# Reading an antibody interface on an Oligoflexus response regulator

The target, a response regulator from Oligoflexus (possibly a single domain): MLNHPHKVVIVDDEEEVLEVIAEVVKRLFGDRVDVVAFSSSEETWEYVQHNEVRLVLSDLHLPRIHGLDLVRQIIGLNRGIQVVAITGDRSCSAAFECFMNGVHGYITKPATMQKIQDTVGQCLSHLDYWKRIIESMQEI

The starting antibody Fv: VH: EVQLLESGGGLVQPGGSLRLSCAASGFTLSGKSLSWVRQAPGKGLEWVSAILASGAFIYYADSVKGRFTISRDNSKNTLYLQMNSLRAEDTAVYYCAKIRLGSFSFDFWGQGTLVTVSS VL: DIQMTQSPSSLSASVGDRVTITCRASQSINSYLNWYQQKPGKAPKLLIYAASSLQSGVPSRFSGSGSGTDFTLTISSLQPEDFATYYCQQALLPPFTFGQGTKVEIK

In silico complex, binder last:
Amino acid sequence: MLNHPHKVVIVDDEEEVLEVIAEVVKRLFGDRVDVVAFSSSEETWEYVQHNEVRLVLSDLHLPRIHGLDLVRQIIGLNRGIQVVAITGDRSCSAAFECFMNGVHGYITKPATMQKIQDTVGQCLSHLDYWKRIIESMQEI
Amino acid sequence: EVQLLESGGGLVQPGGSLRLSCAASGFTLSGKSLSWVRQAPGKGLEWVSAILASGAFIYYADSVKGRFTISRDNSKNTLYLQMNSLRAEDTAVYYCAKIRLGSFSFDFWGQGTLVTVSS
Amino acid sequence: DIQMTQSPSSLSASVGDRVTITCRASQSINSYLNWYQQKPGKAPKLLIYAASSLQSGVPSRFSGSGSGTDFTLTISSLQPEDFATYYCQQALLPPFTFGQGTKVEIK
Repeated sequence: MLNHPHKVVIVDDEEEVLEVIAEVVKRLFGDRVDVVAFSSSEETWEYVQHNEVRLVLSDLHLPRIHGLDLVRQIIGLNRGIQVVAITGDRSCSAAFECFMNGVHGYITKPATMQKIQDTVGQCLSHLDYWKRIIESMQEI
Repeated sequence: EVQLLESGGGLVQPGGSLRLSCAASGFTLSGKSLSWVRQAPGKGLEWVSAILASGAFIYYADSVKGRFTISRDNSKNTLYLQMNSLRAEDTAVYYCAKIRLGSFSFDFWGQGTLVTVSS
Repeated sequence: DIQMTQSPSSLSASVGDRVTITCRASQSINSYLNWYQQKPGKAPKLLIYAASSLQSGVPSRFSGSGSGTDFTLTISSLQPEDFATYYCQQALLPPFTFGQGTKVEIK
């Protein structure tokens, strides 16, 4: 089952950045989301393995683990988890590598409210659509 | 002791440029959220620009978008406002302020620096 | 942009009076509303954050209330040092627009 509010995991090793992104997401999406924030890839991986998470916002440059490795692990769970990169890396090669690995969105810092609204909003609407479809089939 | 100190104001002709500085002491600017707010003589407060966290988000009021650039130099613990294509209506006292996350309130303000744009 | 409208634009009051200033947002901002005091020649000072939370060091005679679009700053018993201009500021999301201000003058 796809639960509501949608659990949104945010990972960034800079505490103030993590706090601001979390506040922006909470304010844009309100009661549609339940935000959980982590400053380490290790905590993020542990949480995602043991909890229902369908959306992750991840920085690409995390200590000790290349951020794309974390993204590959999460997508590799095959649980329908959408990953959006939100990162200072503006290189075309990083963005293309994210695309090739199935990353669902790529937001460069500094971000805009519109880019967060559009990219994350599309991910949440995708989850809401499938929740409705699956639930309608279970009402036989 | 926490202090924000603006400098770099002065008289400039229309179309000119000026860079304002806001030096922090008693705390580290790196990673902090900061704003510029201005006040024309005898008028109310007008929000100008903000840089949130380490530059995760940067915003400008429509009245200055494309002409002003907010930035910081962490090695100098200083916030900047680069003002280009200045107009008479940019005449104001310019304050820098620290943003408290959670409330997005301006909980600490500098003393201000006057910018006058006139022929 | 979210427009912030303060009322009244100015008022005259005596020491000891109860003073009420209102602020109206053009759309719901939930409780993301801050209040500031500014005295002539000085930088603004934060009074109230998140609609009703009192900033540290601000006297308890100041209070804020409201949510959604309508907000109120109240001074329960006006003191000589409270003659100033008061501003509201929406803090839901940038742009962080201010109201036009309310000047409180001695009668």

The site combines a helical face, from target Glu16 to Leu28, with target residues 109 to 116. Heavy-chain CDR-H2 lies across its nonpolar middle, while CDR-H3 and the light chain meet target Arg27. Numbering is sequential along each chain.

All structures and outcomes here are computed, and none has been measured. Each variant is compared with the incumbent, the best design so far.

## 1. Heavy-chain 31 and 52

Problem: Up, down or flat: how does changing heavy-chain glycine 31 to asparagine and leucine 52 to valine affect binding?

Solution: Far down, by prediction. In the incumbent, heavy-chain Gly31 grazes target Glu16 and Leu52 rests on target Val20. Valine may be too short, but the variant has no reliable pose to inspect.

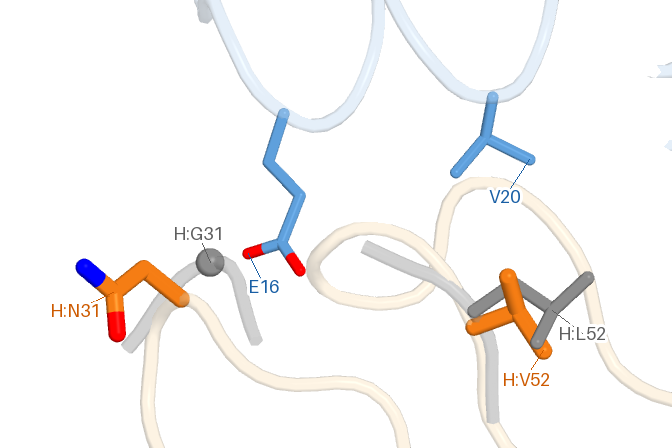
Heavy-chain leucine 52 to valine and glycine 31 to asparagine near target Glu16 and Val20, with old side chains gray, new ones orange and target residues blue. These views use one predicted model apiece and draw its polar contacts as dashes; a bond that most other predictions lack is treated as absent in the text.

## 2. Heavy-chain 59 and 104

Problem: Should we worry about changing heavy-chain tyrosine 59 to histidine and phenylalanine 104 to tryptophan?

Solution: No, predicted binding improves, and this becomes the incumbent. Heavy-chain His59 stays against target Met113 but lacks tyrosine's hydrogen bond to that backbone. Heavy-chain Trp104 covers target Val24 as well as Arg27. Its broader ring may outweigh the losses, which include heavy-chain Ser54's hydrogen bond to target Glu14.

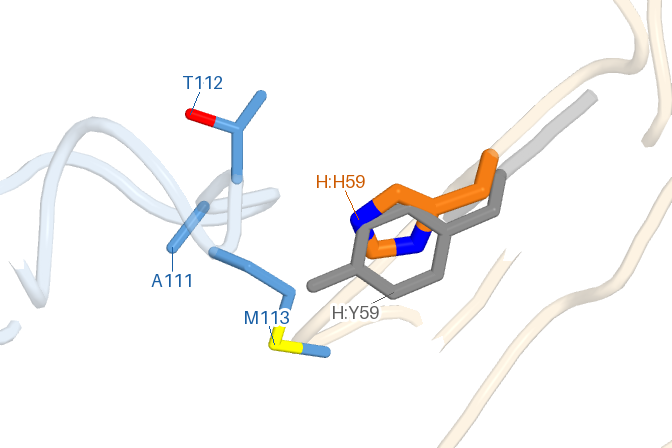
Heavy-chain tyrosine 59 to histidine, with target Ala111, Thr112 and Met113.

## 3. Heavy-chain 58 and light-chain 32

Problem: Does changing heavy-chain isoleucine 58 to glycine and light-chain tyrosine 32 to aspartate gain affinity?

Solution: No, predicted affinity drops sharply, with no dependable pose. The edits remove side chains that lie against target Pro110 and Arg27, respectively. Aspartate could pair with arginine, but may be a poor substitute for a ring alongside it.

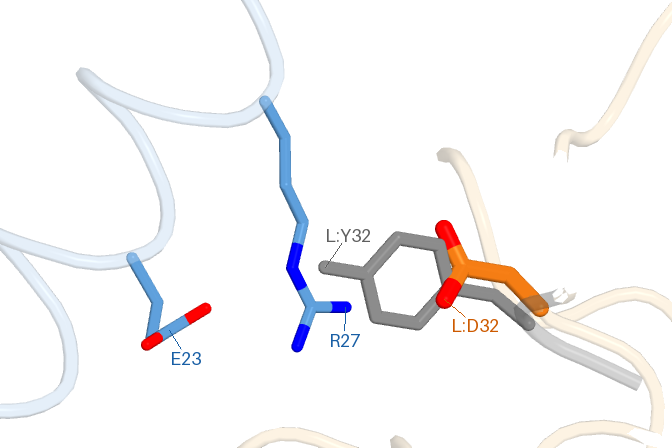
Light-chain tyrosine 32 to aspartate, laid onto the incumbent's pose, with target Glu23 and Arg27.

## 4. Heavy-chain 58 and 101

Problem: Which way does binding move with heavy-chain isoleucine 58 to tyrosine and leucine 101 to aspartate?

Solution: Steeply down in the prediction, and the pose is uncertain. Heavy-chain Leu101 lies against target Glu16 and Glu19, where aspartate would plausibly be repelled. Tyrosine may also fit poorly at target Pro110.

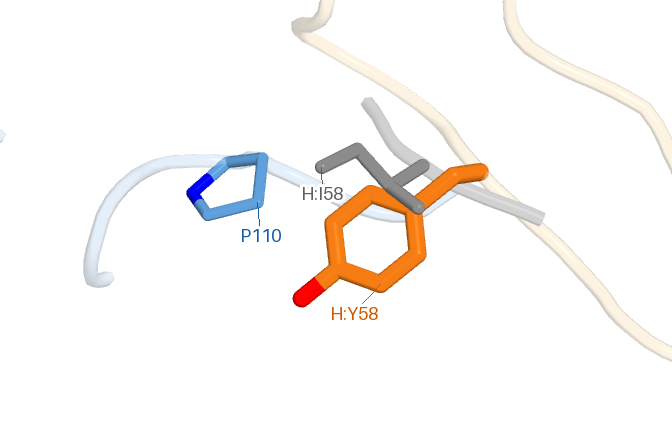
Heavy-chain isoleucine 58 to tyrosine, with target Pro110.

## 5. Heavy-chain 102 and 104

Problem: Might heavy-chain glycine 102 to leucine and tryptophan 104 to tyrosine damage binding?

Solution: Yes, it is predicted to worsen. Heavy-chain Leu102 keeps the backbone hydrogen bond to target Arg27 and adds contact with Glu23. However, heavy-chain Tyr104 trades target Val24 for Met113, and heavy-chain Phe57 loses both. Poorer coverage of Val24 may outweigh gains elsewhere.

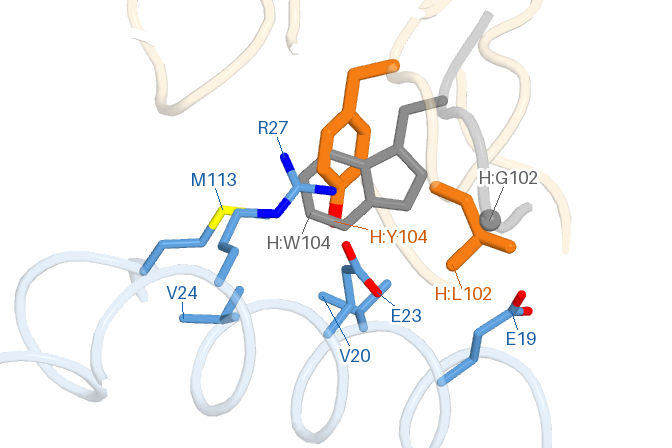
Heavy-chain tryptophan 104 to tyrosine and glycine 102 to leucine, with target Glu23, Val24, Arg27 and neighbors.

## 6. Heavy-chain 57 and light-chain 93

Problem: Is affinity raised by heavy-chain phenylalanine 57 to aspartate with light-chain leucine 93 to threonine?

Solution: No, computed affinity is far lower, and no trustworthy pose emerges. Heavy-chain Phe57 sits among target Val20, Ile21, Val24, Ala111 and Ile116, where burying a charge should be costly. Light-chain Leu93 also has nonpolar partners, target Leu28 and Met113.

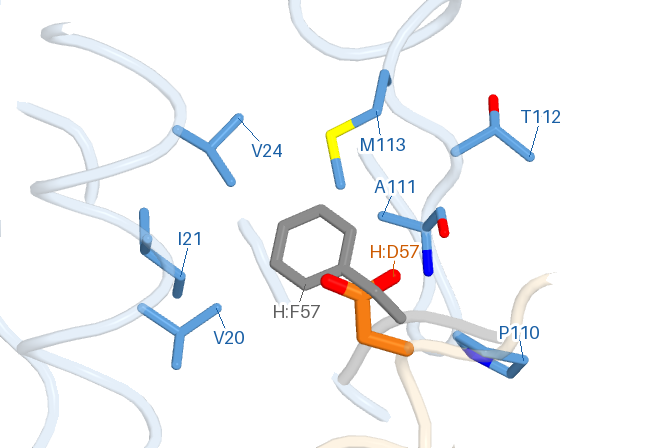
Heavy-chain phenylalanine 57 to aspartate, laid onto the incumbent's pose, with target Val20, Ile21, Val24 and Pro110 to Met113.

## 7. Heavy-chain 53 and light-chain 94

Problem: Up, down or flat for heavy-chain alanine 53 to glycine with light-chain proline 94 to alanine?

Solution: Up, by prediction, and both edits carry forward. Heavy-chain Gly53 only brushes target Val17 and Val20, which alanine pressed against, while light-chain Ala94 keeps proline's contact with target Met113. Heavy-chain Ile58 gains a backbone hydrogen bond with target Ala111, so perhaps the smaller residues let CDR-H2 settle differently.

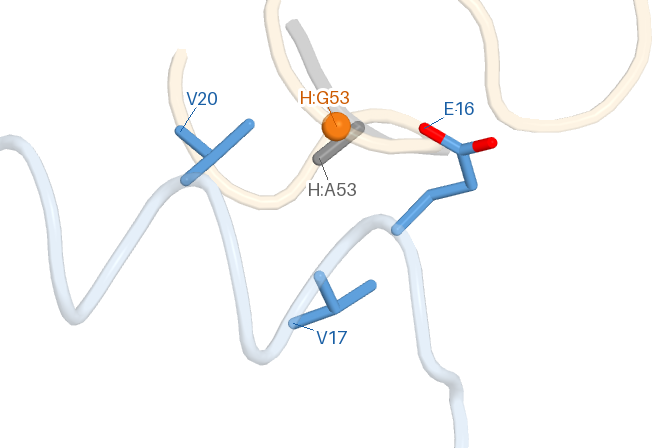
Heavy-chain alanine 53 to glycine, with target Glu16, Val17 and Val20.

## 8. Heavy-chain 57 and light-chain 93

Problem: Is there cause for concern in heavy-chain phenylalanine 57 to asparagine with light-chain leucine 93 to isoleucine?

Solution: Yes, predicted binding is far weaker, without a credible pose. Asparagine is neutral and isoleucine stays nonpolar, so buried charge cannot explain this result. Losing the ring from the target's hydrophobic patch is the likelier cause, though neither edit is tested alone.

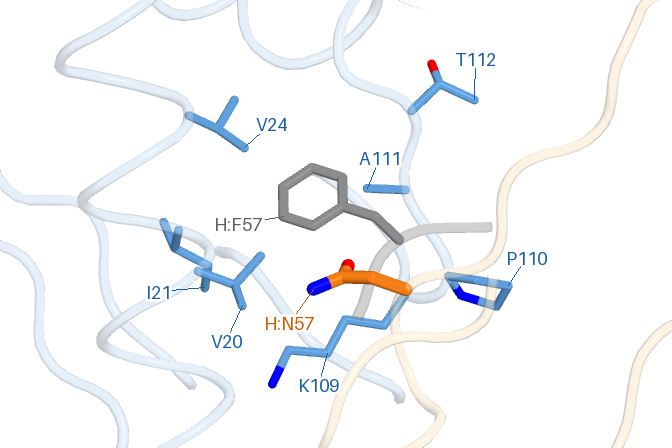
Heavy-chain phenylalanine 57 to asparagine, laid onto the incumbent's pose, with target Val20, Ile21, Val24 and Lys109 to Thr112.

## 9. Heavy-chain 59 and 104

Problem: Do heavy-chain histidine 59 to tyrosine and tryptophan 104 to phenylalanine gain affinity?

Solution: No, this reversal brings a large predicted loss. In the present incumbent, heavy-chain His59 hydrogen-bonds to target Met113's backbone and touches Thr112; tyrosine keeps the bond but loses Thr112. Heavy-chain Trp104 spans target Glu23, Val24, Arg27 and Met113, whereas phenylalanine reaches only Arg27. Heavy-chain Ile58's backbone bond also disappears.

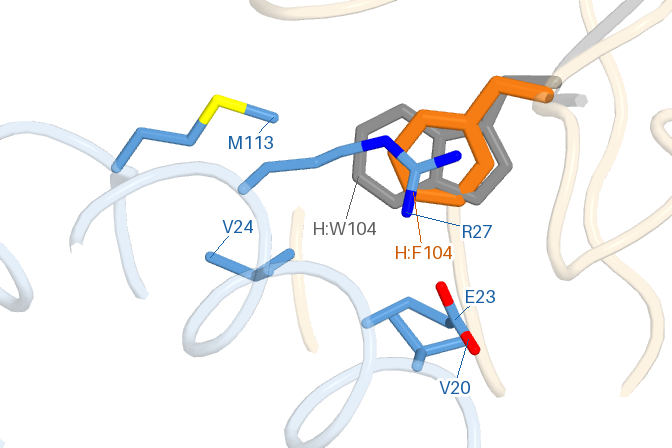
Heavy-chain tryptophan 104 to phenylalanine, with target Val20, Glu23, Val24, Arg27 and Met113.

## 10. Heavy-chain 103 and light-chain 93

Problem: Does binding rise, fall or hold with heavy-chain serine 103 to asparagine and light-chain leucine 93 to phenylalanine?

Solution: It is predicted to fall. Either residue at heavy-chain 103 just skims target Arg27, and light-chain Phe93 meets target Leu28 and Met113 as leucine does. The contacts do not explain the decline.

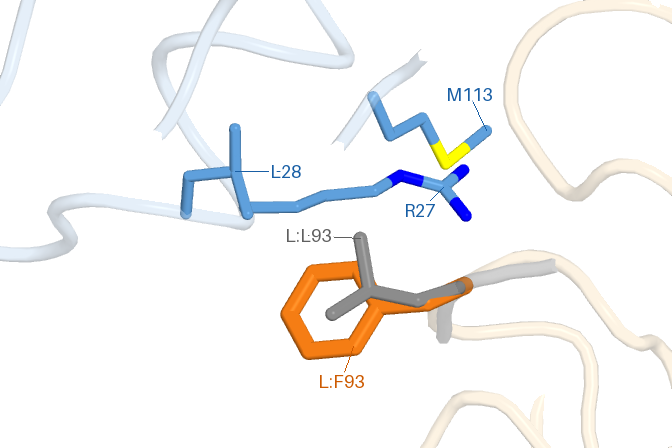
Light-chain leucine 93 to phenylalanine, with target Arg27, Leu28 and Met113.

## 11. Heavy-chain 58 and 102

Problem: Could heavy-chain isoleucine 58 to threonine and glycine 102 to serine wreck binding?

Solution: Yes, it is expected to weaken greatly. Heavy-chain Thr58 preserves the contacts with target Pro110 and Ala111. But heavy-chain Ser102 lacks glycine's backbone hydrogen bond to target Arg27, and heavy-chain Phe57 leaves target Val24. Those losses may matter more than the contacts gained nearby.

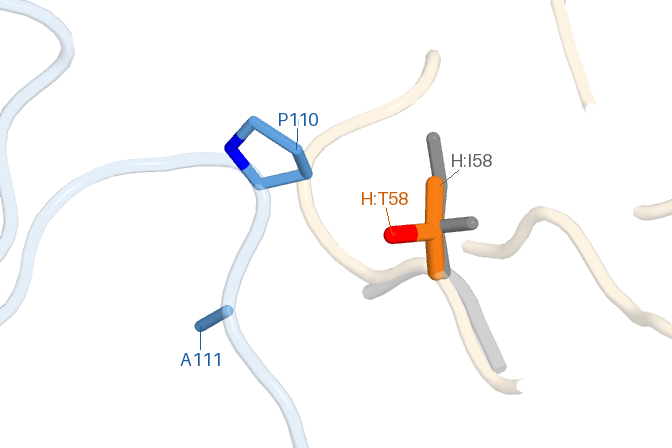
Heavy-chain isoleucine 58 to threonine, with target Pro110 and Ala111.

## 12. Heavy-chain 52 and 104

Problem: Is heavy-chain leucine 52 to isoleucine with tryptophan 104 to methionine an affinity gain?

Solution: No, modelled affinity is much reduced. Heavy-chain Ile52 still meets target Val20. Heavy-chain Met104 keeps target Arg27 and Met113 but gives up Glu23 and Val24, suggesting that a flexible chain cannot replace the broad ring.

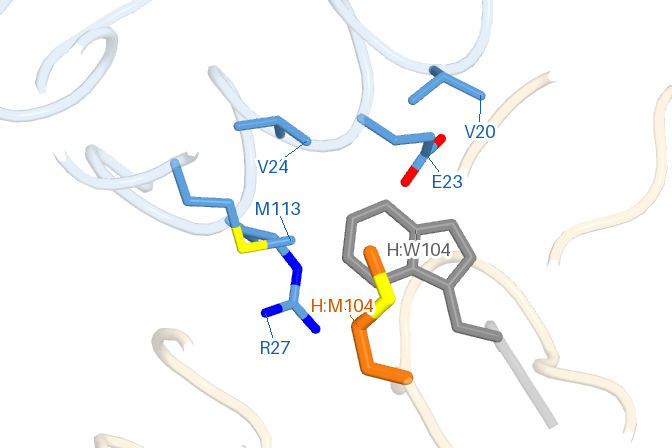
Heavy-chain tryptophan 104 to methionine, with target Val20, Glu23, Val24, Arg27 and Met113.

## 13. Heavy-chain 31 and 52

Problem: Up, down or flat for heavy-chain glycine 31 to proline with leucine 52 to phenylalanine?

Solution: Up in the prediction, making this the incumbent. Heavy-chain Pro31 sits against target Glu16, which glycine only grazed, and Phe52 takes over on target Val20. Heavy-chain Trp104 and the Gly102 backbone gain hydrogen bonds to target Glu23. These may outweigh the lost packing of heavy-chain His59 and light-chain Leu93 on target Met113 and Leu28, respectively.

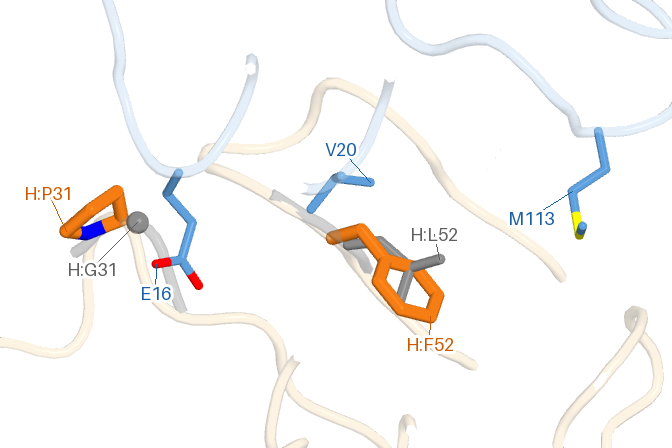
Heavy-chain leucine 52 to phenylalanine and glycine 31 to proline, with target Glu16, Val20 and Met113.

## 14. Heavy-chain 101 and light-chain 93

Problem: Should heavy-chain leucine 101 to phenylalanine with light-chain leucine 93 to phenylalanine worry us?

Solution: Yes, predicted binding worsens. Light-chain Phe93 adds contact with target Arg27 and Leu28, but heavy-chain Phe101 trades target Glu16 and Val20 for Glu23. Heavy-chain Gly102 and Trp104 lose their hydrogen bonds to that glutamate, possibly because the ring intrudes.

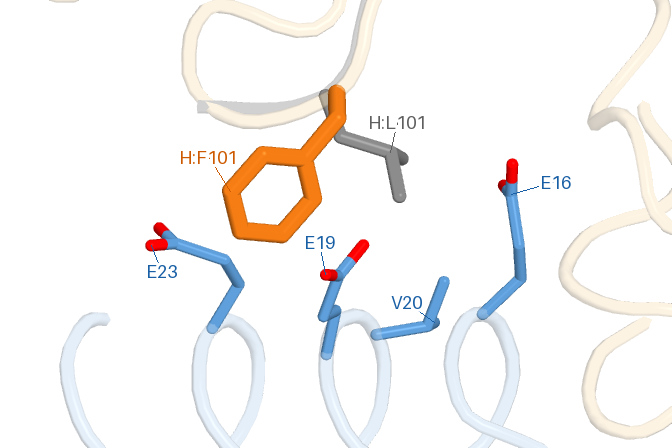
Heavy-chain leucine 101 to phenylalanine, with target Glu16, Glu19, Val20 and Glu23.

## What the target wants

Variant 13 is the best overall, with a confidently modelled interface and far better predicted binding than the start. It carries heavy-chain Pro31, Phe52, Gly53, His59 and Trp104, plus light-chain Ala94.

Its sequence: VH: EVQLLESGGGLVQPGGSLRLSCAASGFTLSPKSLSWVRQAPGKGLEWVSAIFGSGAFIHYADSVKGRFTISRDNSKNTLYLQMNSLRAEDTAVYYCAKIRLGSWSFDFWGQGTLVTVSS VL: DIQMTQSPSSLSASVGDRVTITCRASQSINSYLNWYQQKPGKAPKLLIYAASSLQSGVPSRFSGSGSGTDFTLTISSLQPEDFATYYCQQALLAPFTFGQGTKVEIK

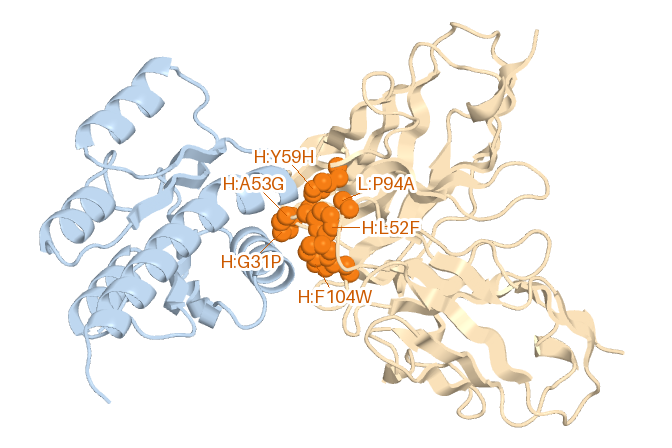
The final complex, target pale blue and binder pale orange, with side chains that differ from the start as orange spheres.

Because the edits come in pairs, individual preferences remain inferences. The predictions favor aromatic rings on the target's nonpolar middle: heavy-chain Phe57 among target Val20, Ile21, Val24 and Ile116, Phe52 on Val20, and Trp104 spanning Glu23, Val24, Arg27 and Met113.

Around that core, they favor heavy-chain Ile58 and His59 along target Pro110 to Met113, Pro31 and Leu101 beside target Glu16, and small residues at heavy-chain 53 and light-chain 94. Target Arg27 is best served by light-chain Tyr32 and by backbone hydrogen bonds from heavy-chain Gly102 and light-chain Ala91 and Leu92.

They disfavor polar replacements at heavy-chain 57, smaller side chains at 104, valine or isoleucine at 52, and aspartate or phenylalanine at 101. Every variant replacing heavy-chain Ile58, heavy-chain Gly102 or light-chain Leu93 also has weaker predicted binding, even when it adds contacts.